Mutations in a minibinder against a Nitrososphaerota ester cyclase

The target is an ester cyclase from Nitrososphaerota: MSANEPLREIVRKLAKTFNDPQTREMSYFEFYDDSLIIHGFPTNLPRNKEGFKQFIYLLWNAFPDIRIIFDDIIIEENKVVCRYTLLGTHKGEFLGMPPTNKTFRVNGMTIFYFQDKKCVQRWNLVNMTSLIEQLKP

The starting design is a 65-residue minibinder: SLEDMDNWELFFLIAKLMRIYMNVRKAKEDNAGDGLIGELADEIMSILETIIDPLVEDLSEQEQQ

Here is the predicted structure of the unmutated complex.
């Protein structure tokens, strides 16, 4: 049995929790260590767990039905690389912009670094241009 | 300056311009029948489009680097 199976299950649960409006605010950030360092997220936010929370709440408020699907999960040691699809509907205020009810579907990639089954570092790259184009009035 | 902006700074600038565009469009809708307001809104929205479209292209080019 591969040592990678626990991390695969962790990231699957992470995605399921992110997608669940009933439990995500309570449980999603438990997958992340308090020493979390983030990369590829807005640089005007702290590069730590607090900045990560702020950005994720922004997304959940703007896109209450947001879903992440991990299309590929590749694991080497303590690193998990996910190619993902992000979907949602613009139902809430986004950066002051009123909801447009437009749907979006964008691709992205992320790398999770785990220690003791908690994410201690995350890299992210999402197709921002595609998101803008799909939400443009 | 615009050439010094990173991908997220460009994204948020574009989002702010889109917010202004939508607010102007709503002002036009709320004042239907006022020809002056309608014409001004159309002009502002047209200008915003000419600013937004190149910025989205700049973001696209930066994302591909």
């Amino acid at each position: 049995m591969s040592a990678n199976e626990p991390l695969r299950e962790i990231v699957r649960k992470l995605a399921k929790t992110f997608n669940d409006p009933q439990t995500r605010e309570m449980s999603y950030f438990e997958f992340y260590d308090d020493s979390l360092i983030i990369h590829g997220f807005p640089t005007n936010l702290p590069r730590n767990k607090e900045g990560f929370k702020q950005f994720i709440y922004l997304l959940w408020n703007a896109f209450p039905d947001i879903r992440i699907i991990f299309d590929d999960i590749i694991i080497e040691e303590n690193k998990v690389v996910c190619r993902y699809t992000l979907l949602g509907t613009h139902k809430g205020e986004f950066l002051g912009m009123p909801p447009t009810n437009k749907t979006f579907r964008v691709n992205g990639m992320t790398i999770f670094y785990f220690q003791d089954k908690k994410c201690v570092q995350r890299w992210n790259l999402v197709n921002m241009t595609s998101l803008i184009e799909q939400l443009k009035p | 300056s615009l050439e010094d902006m990173d991908n997220w700074e460009l994204f948020f600038l574009i989002a702010k311009l889109m917010r202004i565009y939508m607010n102007v469009r709503k002002a036009k809708e709320d004042n239907a029948g006022d020809g002056l307001i309608g014409e001004l809104a159309d002009e502002i929205m047209s200008i915003l489009e000419t600013i937004i479209d190149p910025l989205v292209e700049d973001l696209s080019e930066q994302e591909q680097q």

All structures and binding outcomes here are computed predictions, with no affinity measurements behind them.

The first variant makes three mutations in the starting design: Asp6→Leu, Phe12→Ile and Glu63→Lys. On the target, Thr43 hydrogen-bonds to the binder's Asp6, Pro42 and Leu95 meet its Phe12, and Met128 and Thr129 hydrogen-bond to its Glu63. The variant ranks far lower, so the starting design remains the template, the best design so far. No reliable pose emerges. Lysine cannot accept hydrogen bonds as glutamate does, which is a plausible cause, though the three effects cannot be separated.

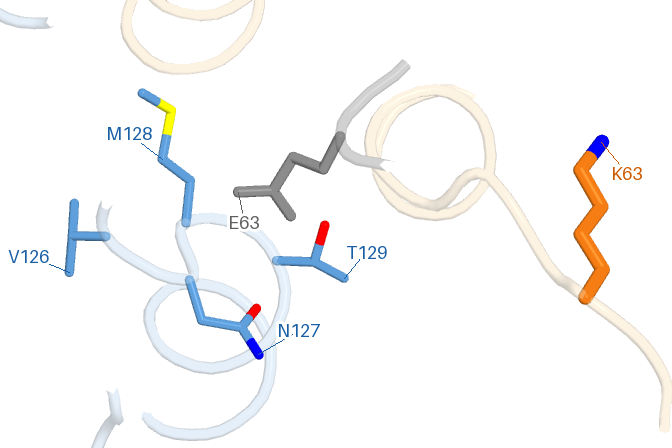
Glu63→Lys laid onto the template's pose near target Val126, Asn127, Met128 and Thr129, with the old side chain gray, the new one orange and target residues blue. Throughout, dashed lines are the polar contacts of just the one model drawn; the discussion ignores those that don't recur across predictions.

Val56→Ile enlarges a residue in the binder's second helix that rests against target Ile132 and Glu133. The mutation is predicted to boost binding and enters the template. Isoleucine keeps both contacts and also reaches target Lys136, so its extra carbon probably fills space along this target helix.

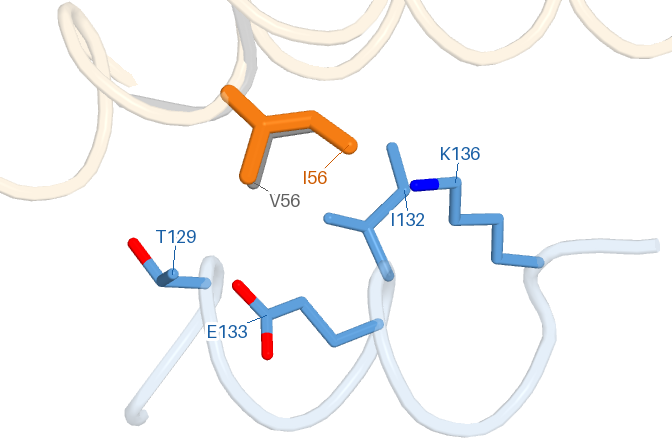
Val56→Ile with target Thr129, Ile132, Glu133 and Lys136.

Asn7→Leu and Met22→Arg alter the binder's first helix, where Asn7 touches target Met128 and Met22 lies among target Met97, Pro98, Thr100 and Pro137. The pair ranks far lower and is dropped. The complex cannot be modelled with confidence. A charge may be poorly suited to the largely nonpolar site of Met22, although losing Asn7 could also matter.

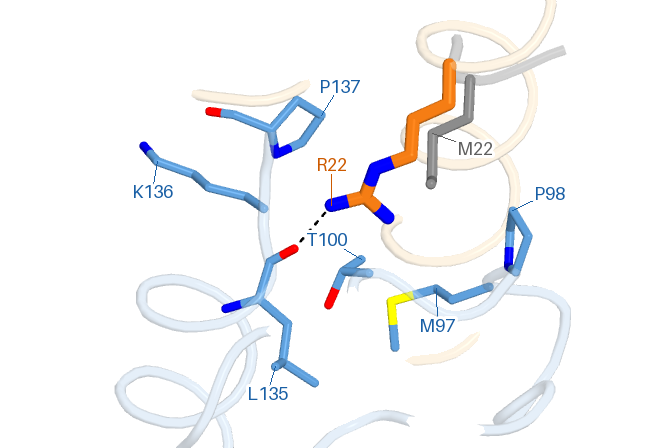
Met22→Arg with target Met97, Pro98, Thr100 and Leu135 to Pro137.

Asp53→Ile replaces a second-helix residue that forms a salt bridge with target Lys136. Predicted binding diminishes, and the aspartate stays. Isoleucine finds no lasting partner, and binder Ile56 also loses touch with Lys136, suggesting that the carboxylate helps hold the flexible lysine against the binder.

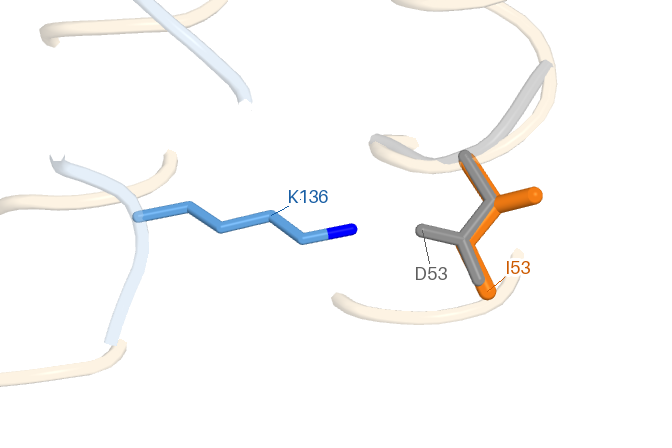
Asp53→Ile with target Lys136.

The next variant pairs Ala15→Phe with Asp30→Glu in the first helix. Ala15 touches only target Leu95, while Asp30 has no stable target contact. This variant ranks higher and becomes the template. The new ring meets target Phe94, Leu95, Met97, Ile132 and Leu135, while binder Glu30 remains unengaged. Covering this hydrophobic patch probably explains the gain, which comes even though the binder loses its Asp6 hydrogen bond, its Asp53 salt bridge and the contact of Ile56 with target Glu133.

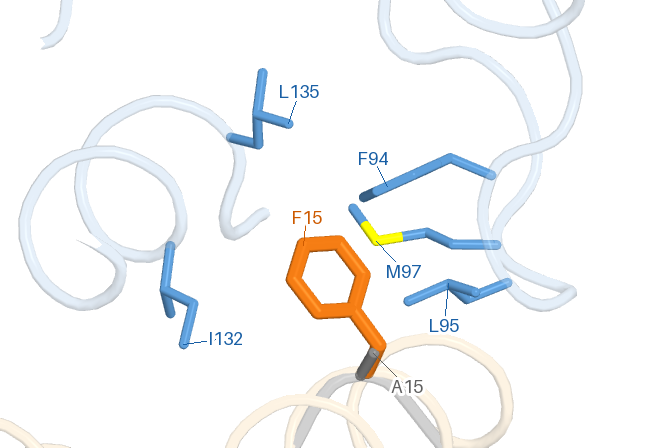
Ala15→Phe with target Phe94, Leu95, Met97, Ile132 and Leu135.

Pro54→Phe and Ser60→Arg both fall in the second helix. Pro54 makes no persistent target contact, whereas Ser60 touches target Thr129 and bonds to it through the backbone. Together the mutations boost predicted binding, and both are kept. Arg60 forms a salt bridge with target Glu133, the binder's Asp53 bridge returns, and its Ile56 gains contacts with target Thr129 and Glu133. Phe54 finds no partner, but removing a proline may steady the helix, so the new charge pair cannot simply take the credit.

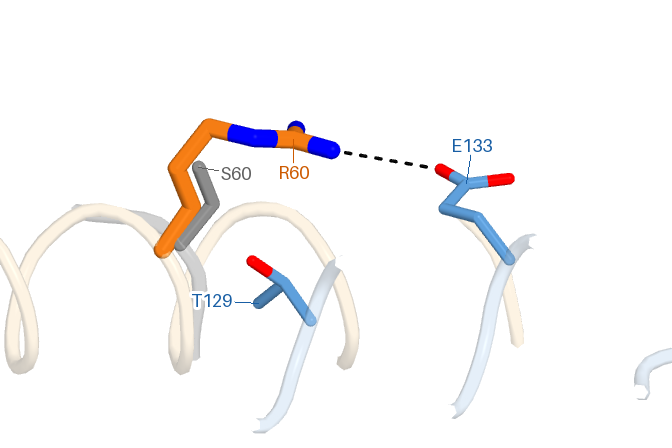
Ser60→Arg with target Thr129 and Glu133.

Phe12→Ile is now combined with Asn23→Arg and Gln62→Arg. In the template, Phe12 lies against target Pro42, Asn44 and Leu95, while the other two residues make no regular contact. The variant ranks higher, and all three mutations carry forward. Ile12 touches only Leu95, neither arginine engages the target, and binder Asp6 settles against target Thr43. These contacts do not readily explain the gain. Isoleucine is evidently tolerated here, which points suspicion in the first variant toward positions 6 and 63.

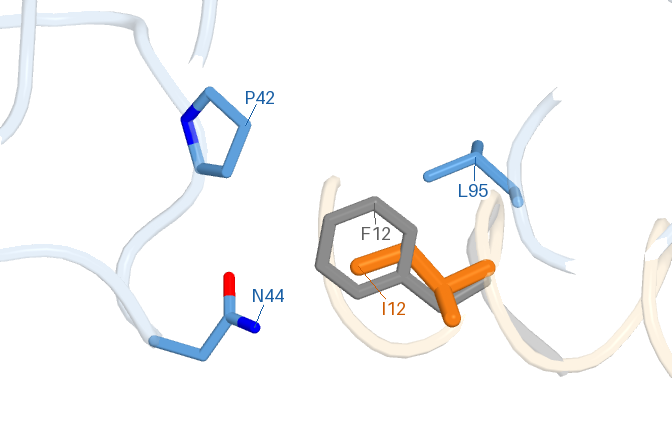
Phe12→Ile with target Pro42, Asn44 and Leu95.

Ile14→Lys and Phe15→Ser change neighbours in the first helix. Both original residues touch target Ile132, and Phe15 also covers target Phe94, Leu95, Met97 and Leu135. Binding is predicted to diminish sharply, and the template stands. No dependable pose is found, probably because a charged residue and a small polar one cannot replace the packing on this hydrophobic patch.

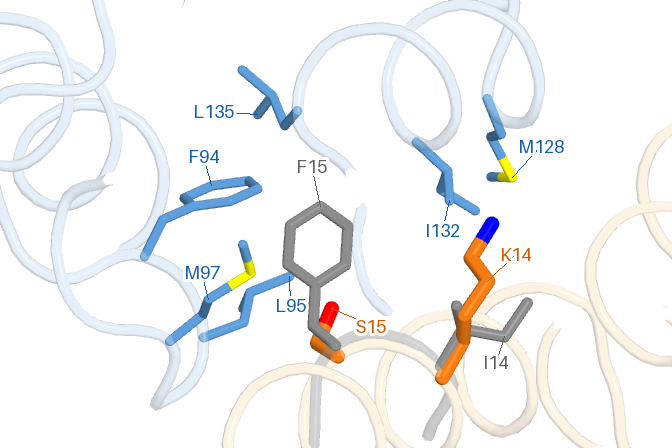
Ile14→Lys and Phe15→Ser laid onto the template's pose, with target Phe94, Leu95, Met97, Met128, Ile132 and Leu135.

Another variant carries Asn7→Tyr, Arg19→Tyr and Arg60→Gln. Asn7 touches target Met128, Arg19 hydrogen-bonds to the backbone of target Gly96, and Arg60 meets target Thr129 and Glu133. It ranks far lower and is set aside. Tyr7 still touches Met128, Tyr19 shifts to target Met97 and Pro98, and Gln60 keeps only Thr129. Elsewhere, binder Trp8 loses its hydrogen bond to target Gly40, and binder Phe11 and Met18 lose some packing, suggesting that the first helix sits less snugly.

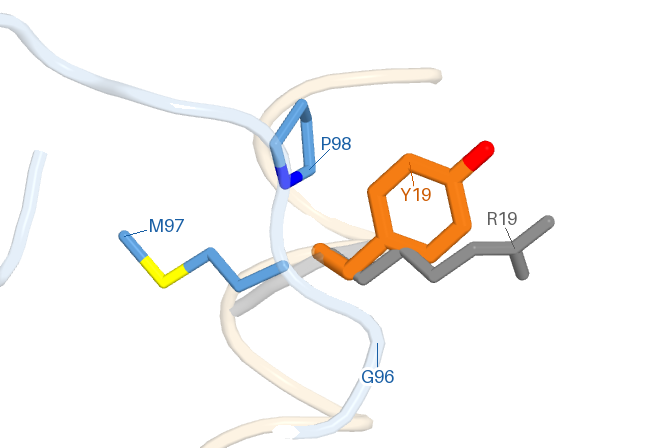
Arg19→Tyr with target Gly96, Met97 and Pro98.

Asp6→Asn removes the charge from a binder loop residue that, in the current template, both touches and hydrogen-bonds to target Thr43. The variant ranks lower and is not kept. Asparagine only grazes the threonine. Since the two side chains are similar in size, the carboxylate's strength as a hydrogen-bond acceptor is the likely difference.

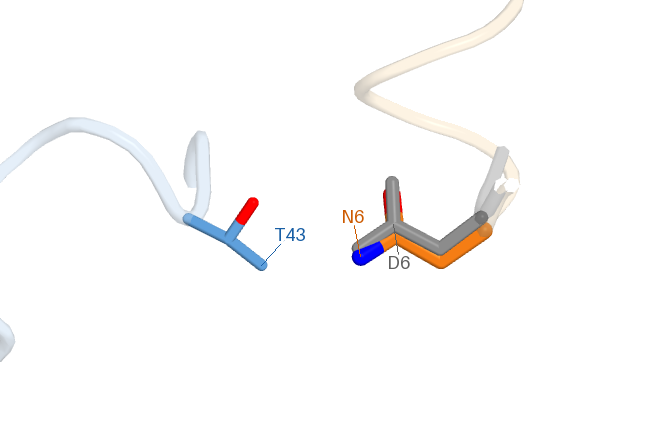
Asp6→Asn with target Thr43.

Asp6→Ser puts a short hydroxyl side chain in place of the same partner of target Thr43. It is predicted to diminish binding, so Asp6 remains. Serine also makes only marginal contact, supporting the inference that polarity alone is not enough here.

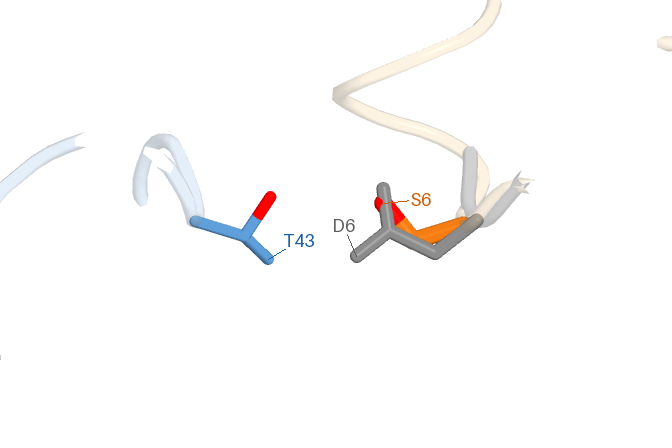
Asp6→Ser with target Thr43.

Glu9→Val and Arg60→Leu exchange two charged binder residues for nonpolar ones. Glu9 brushes target Thr43, while Arg60 rests on target Thr129 and pairs with Glu133. The result ranks far lower, and neither mutation is adopted. Val9 has no stable contact, and Leu60 scarcely reaches Thr129. Nonpolar groups may be ill suited to these polar edges, but the few lost contacts do not clearly account for so large a fall.

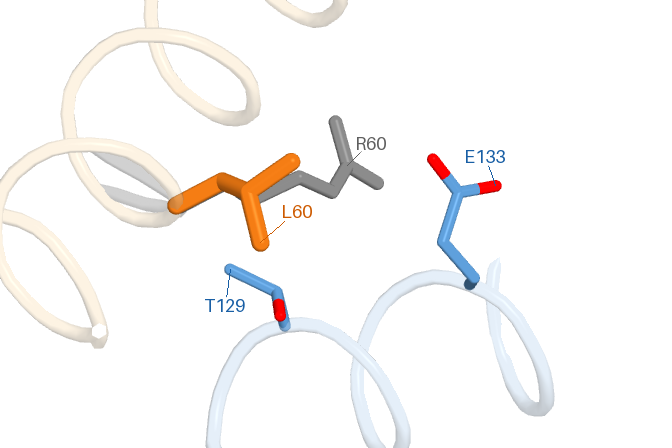
Arg60→Leu with target Thr129 and Glu133.

Asn7→His and Phe11→Tyr alter two first-helix residues that share target Met128, with Phe11 also lying among target Phe94, Leu95, Leu131 and Ile132. Predicted binding diminishes, leaving the template as it is. His7 makes no lasting contact, Tyr11 keeps only Met128 and Ile132, and binder Leu59 loses its hold on target Met128 and Thr129. The added hydroxyl may fit badly in such a nonpolar site, though histidine could share the blame.

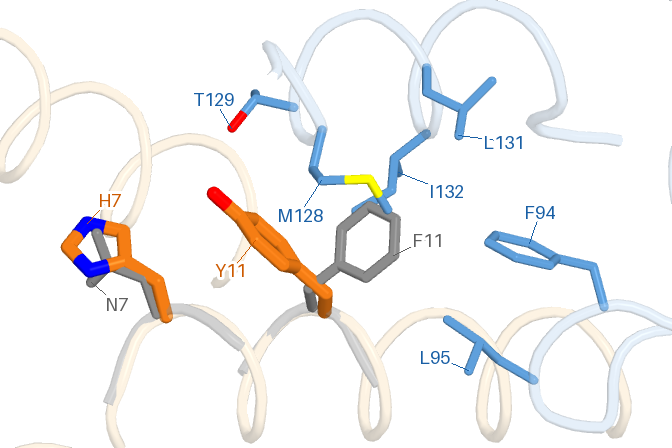
Asn7→His and Phe11→Tyr with target Phe94, Leu95, Met128, Thr129, Leu131 and Ile132.

Glu9→Asp, Arg19→Leu and Glu63→Ala come together next. Glu9 skims target Thr43, Arg19 bonds to the backbone of target Gly96, and Glu63 bonds to the backbone of target Met128 and Thr129 and to the threonine's side chain. The variant ranks far lower and is discarded. Asp9 gains a hydrogen bond to Thr43, but Leu19 merely touches Gly96, Ala63 makes no stable contact, and binder Met18 loses target Ile132. Losing the bonds to the target's backbone is the likely cost, though no single mutation is isolated.

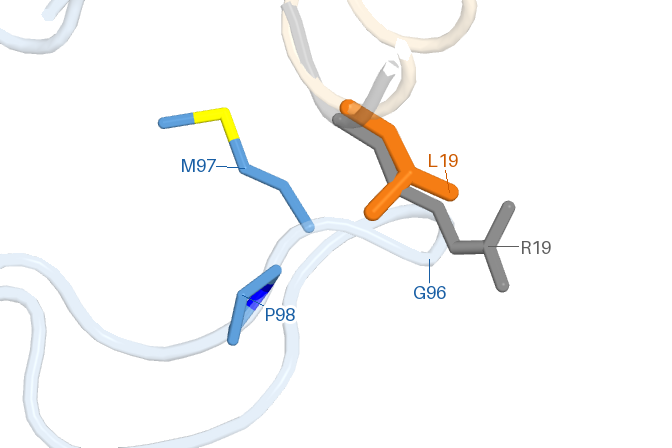
Arg19→Leu with target Gly96, Met97 and Pro98.

Trp8→Leu and Arg25→Val lie far apart on the first helix. Trp8 hydrogen-bonds to the backbone of target Gly40 and nestles against target Phe41, Pro42, Phe55 and Met128, while Arg25 only brushes target Pro137. The pair is predicted to diminish binding greatly and is not retained. The binder's placement becomes uncertain. Loss of tryptophan is the likelier cause, since leucine has neither its broad ring nor its hydrogen-bond donor.

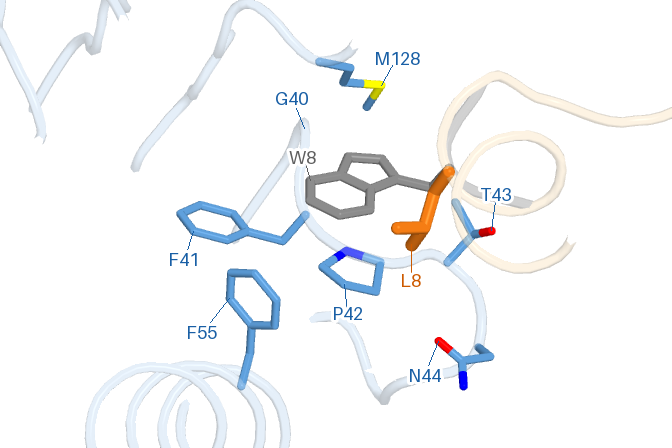
Trp8→Leu laid onto the template's pose, with target Gly40 to Asn44, Phe55 and Met128.

Arg60→Ser restores the starting residue where arginine touches target Thr129 and forms a salt bridge with Glu133. The ranking is essentially unchanged, and the template keeps arginine. Serine retains only the Thr129 contact, so the bridge appears to add little. By inference, the earlier gain may owe more to Pro54→Phe, and the losses in the variants carrying Gln60 or Leu60 need a cause beyond the missing bridge.

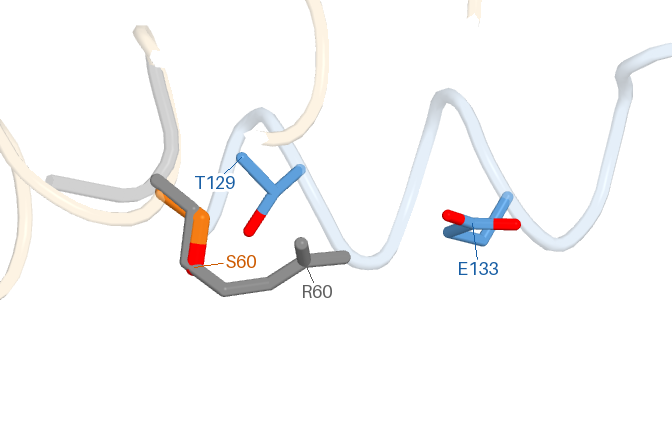
Arg60→Ser with target Thr129 and Glu133.

The best design carries Phe12→Ile, Ala15→Phe, Asn23→Arg, Asp30→Glu, Pro54→Phe, Val56→Ile, Ser60→Arg and Gln62→Arg. It ranks far higher than the start, and its interface is predicted with confidence. Its sequence is: SLEDMDNWELFILIFKLMRIYMRVRKAKEENAGDGLIGELADEIMSILETIIDFLIEDLREREQQ

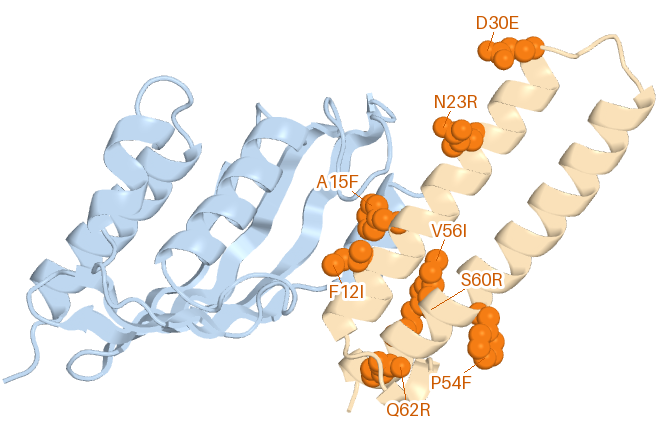
The final complex, with the target pale blue, the binder pale orange and side chains that differ from the start as orange spheres.

Against this target, the predictions favor a hydrophobic binder face covering target Phe94, Leu95, Met97, Met128 and Ile132. The binder's aromatic Trp8, Phe11 and Phe15 form its centre, supported by nonpolar Ile14, Met18, Met22 and Ile56, while isoleucine suffices at position 12. Around this face they favor binder carboxylates with specific partners: Asp6 for target Thr43, Asp53 for target Lys136, and Glu63 for the target backbone at Met128 and Thr129. Keeping the binder's Asn7 and Arg19 and removing its Pro54 also appear favorable, whereas position 60 accepts arginine or serine about equally.

The predictions disfavor replacing those carboxylates, shrinking Trp8, or putting polar or charged groups at binder positions 11, 14, 15 and 22. The preferences at positions 6, 53, 56 and 60 rest on single mutations, while the others are inferred from modelled contacts and combined changes.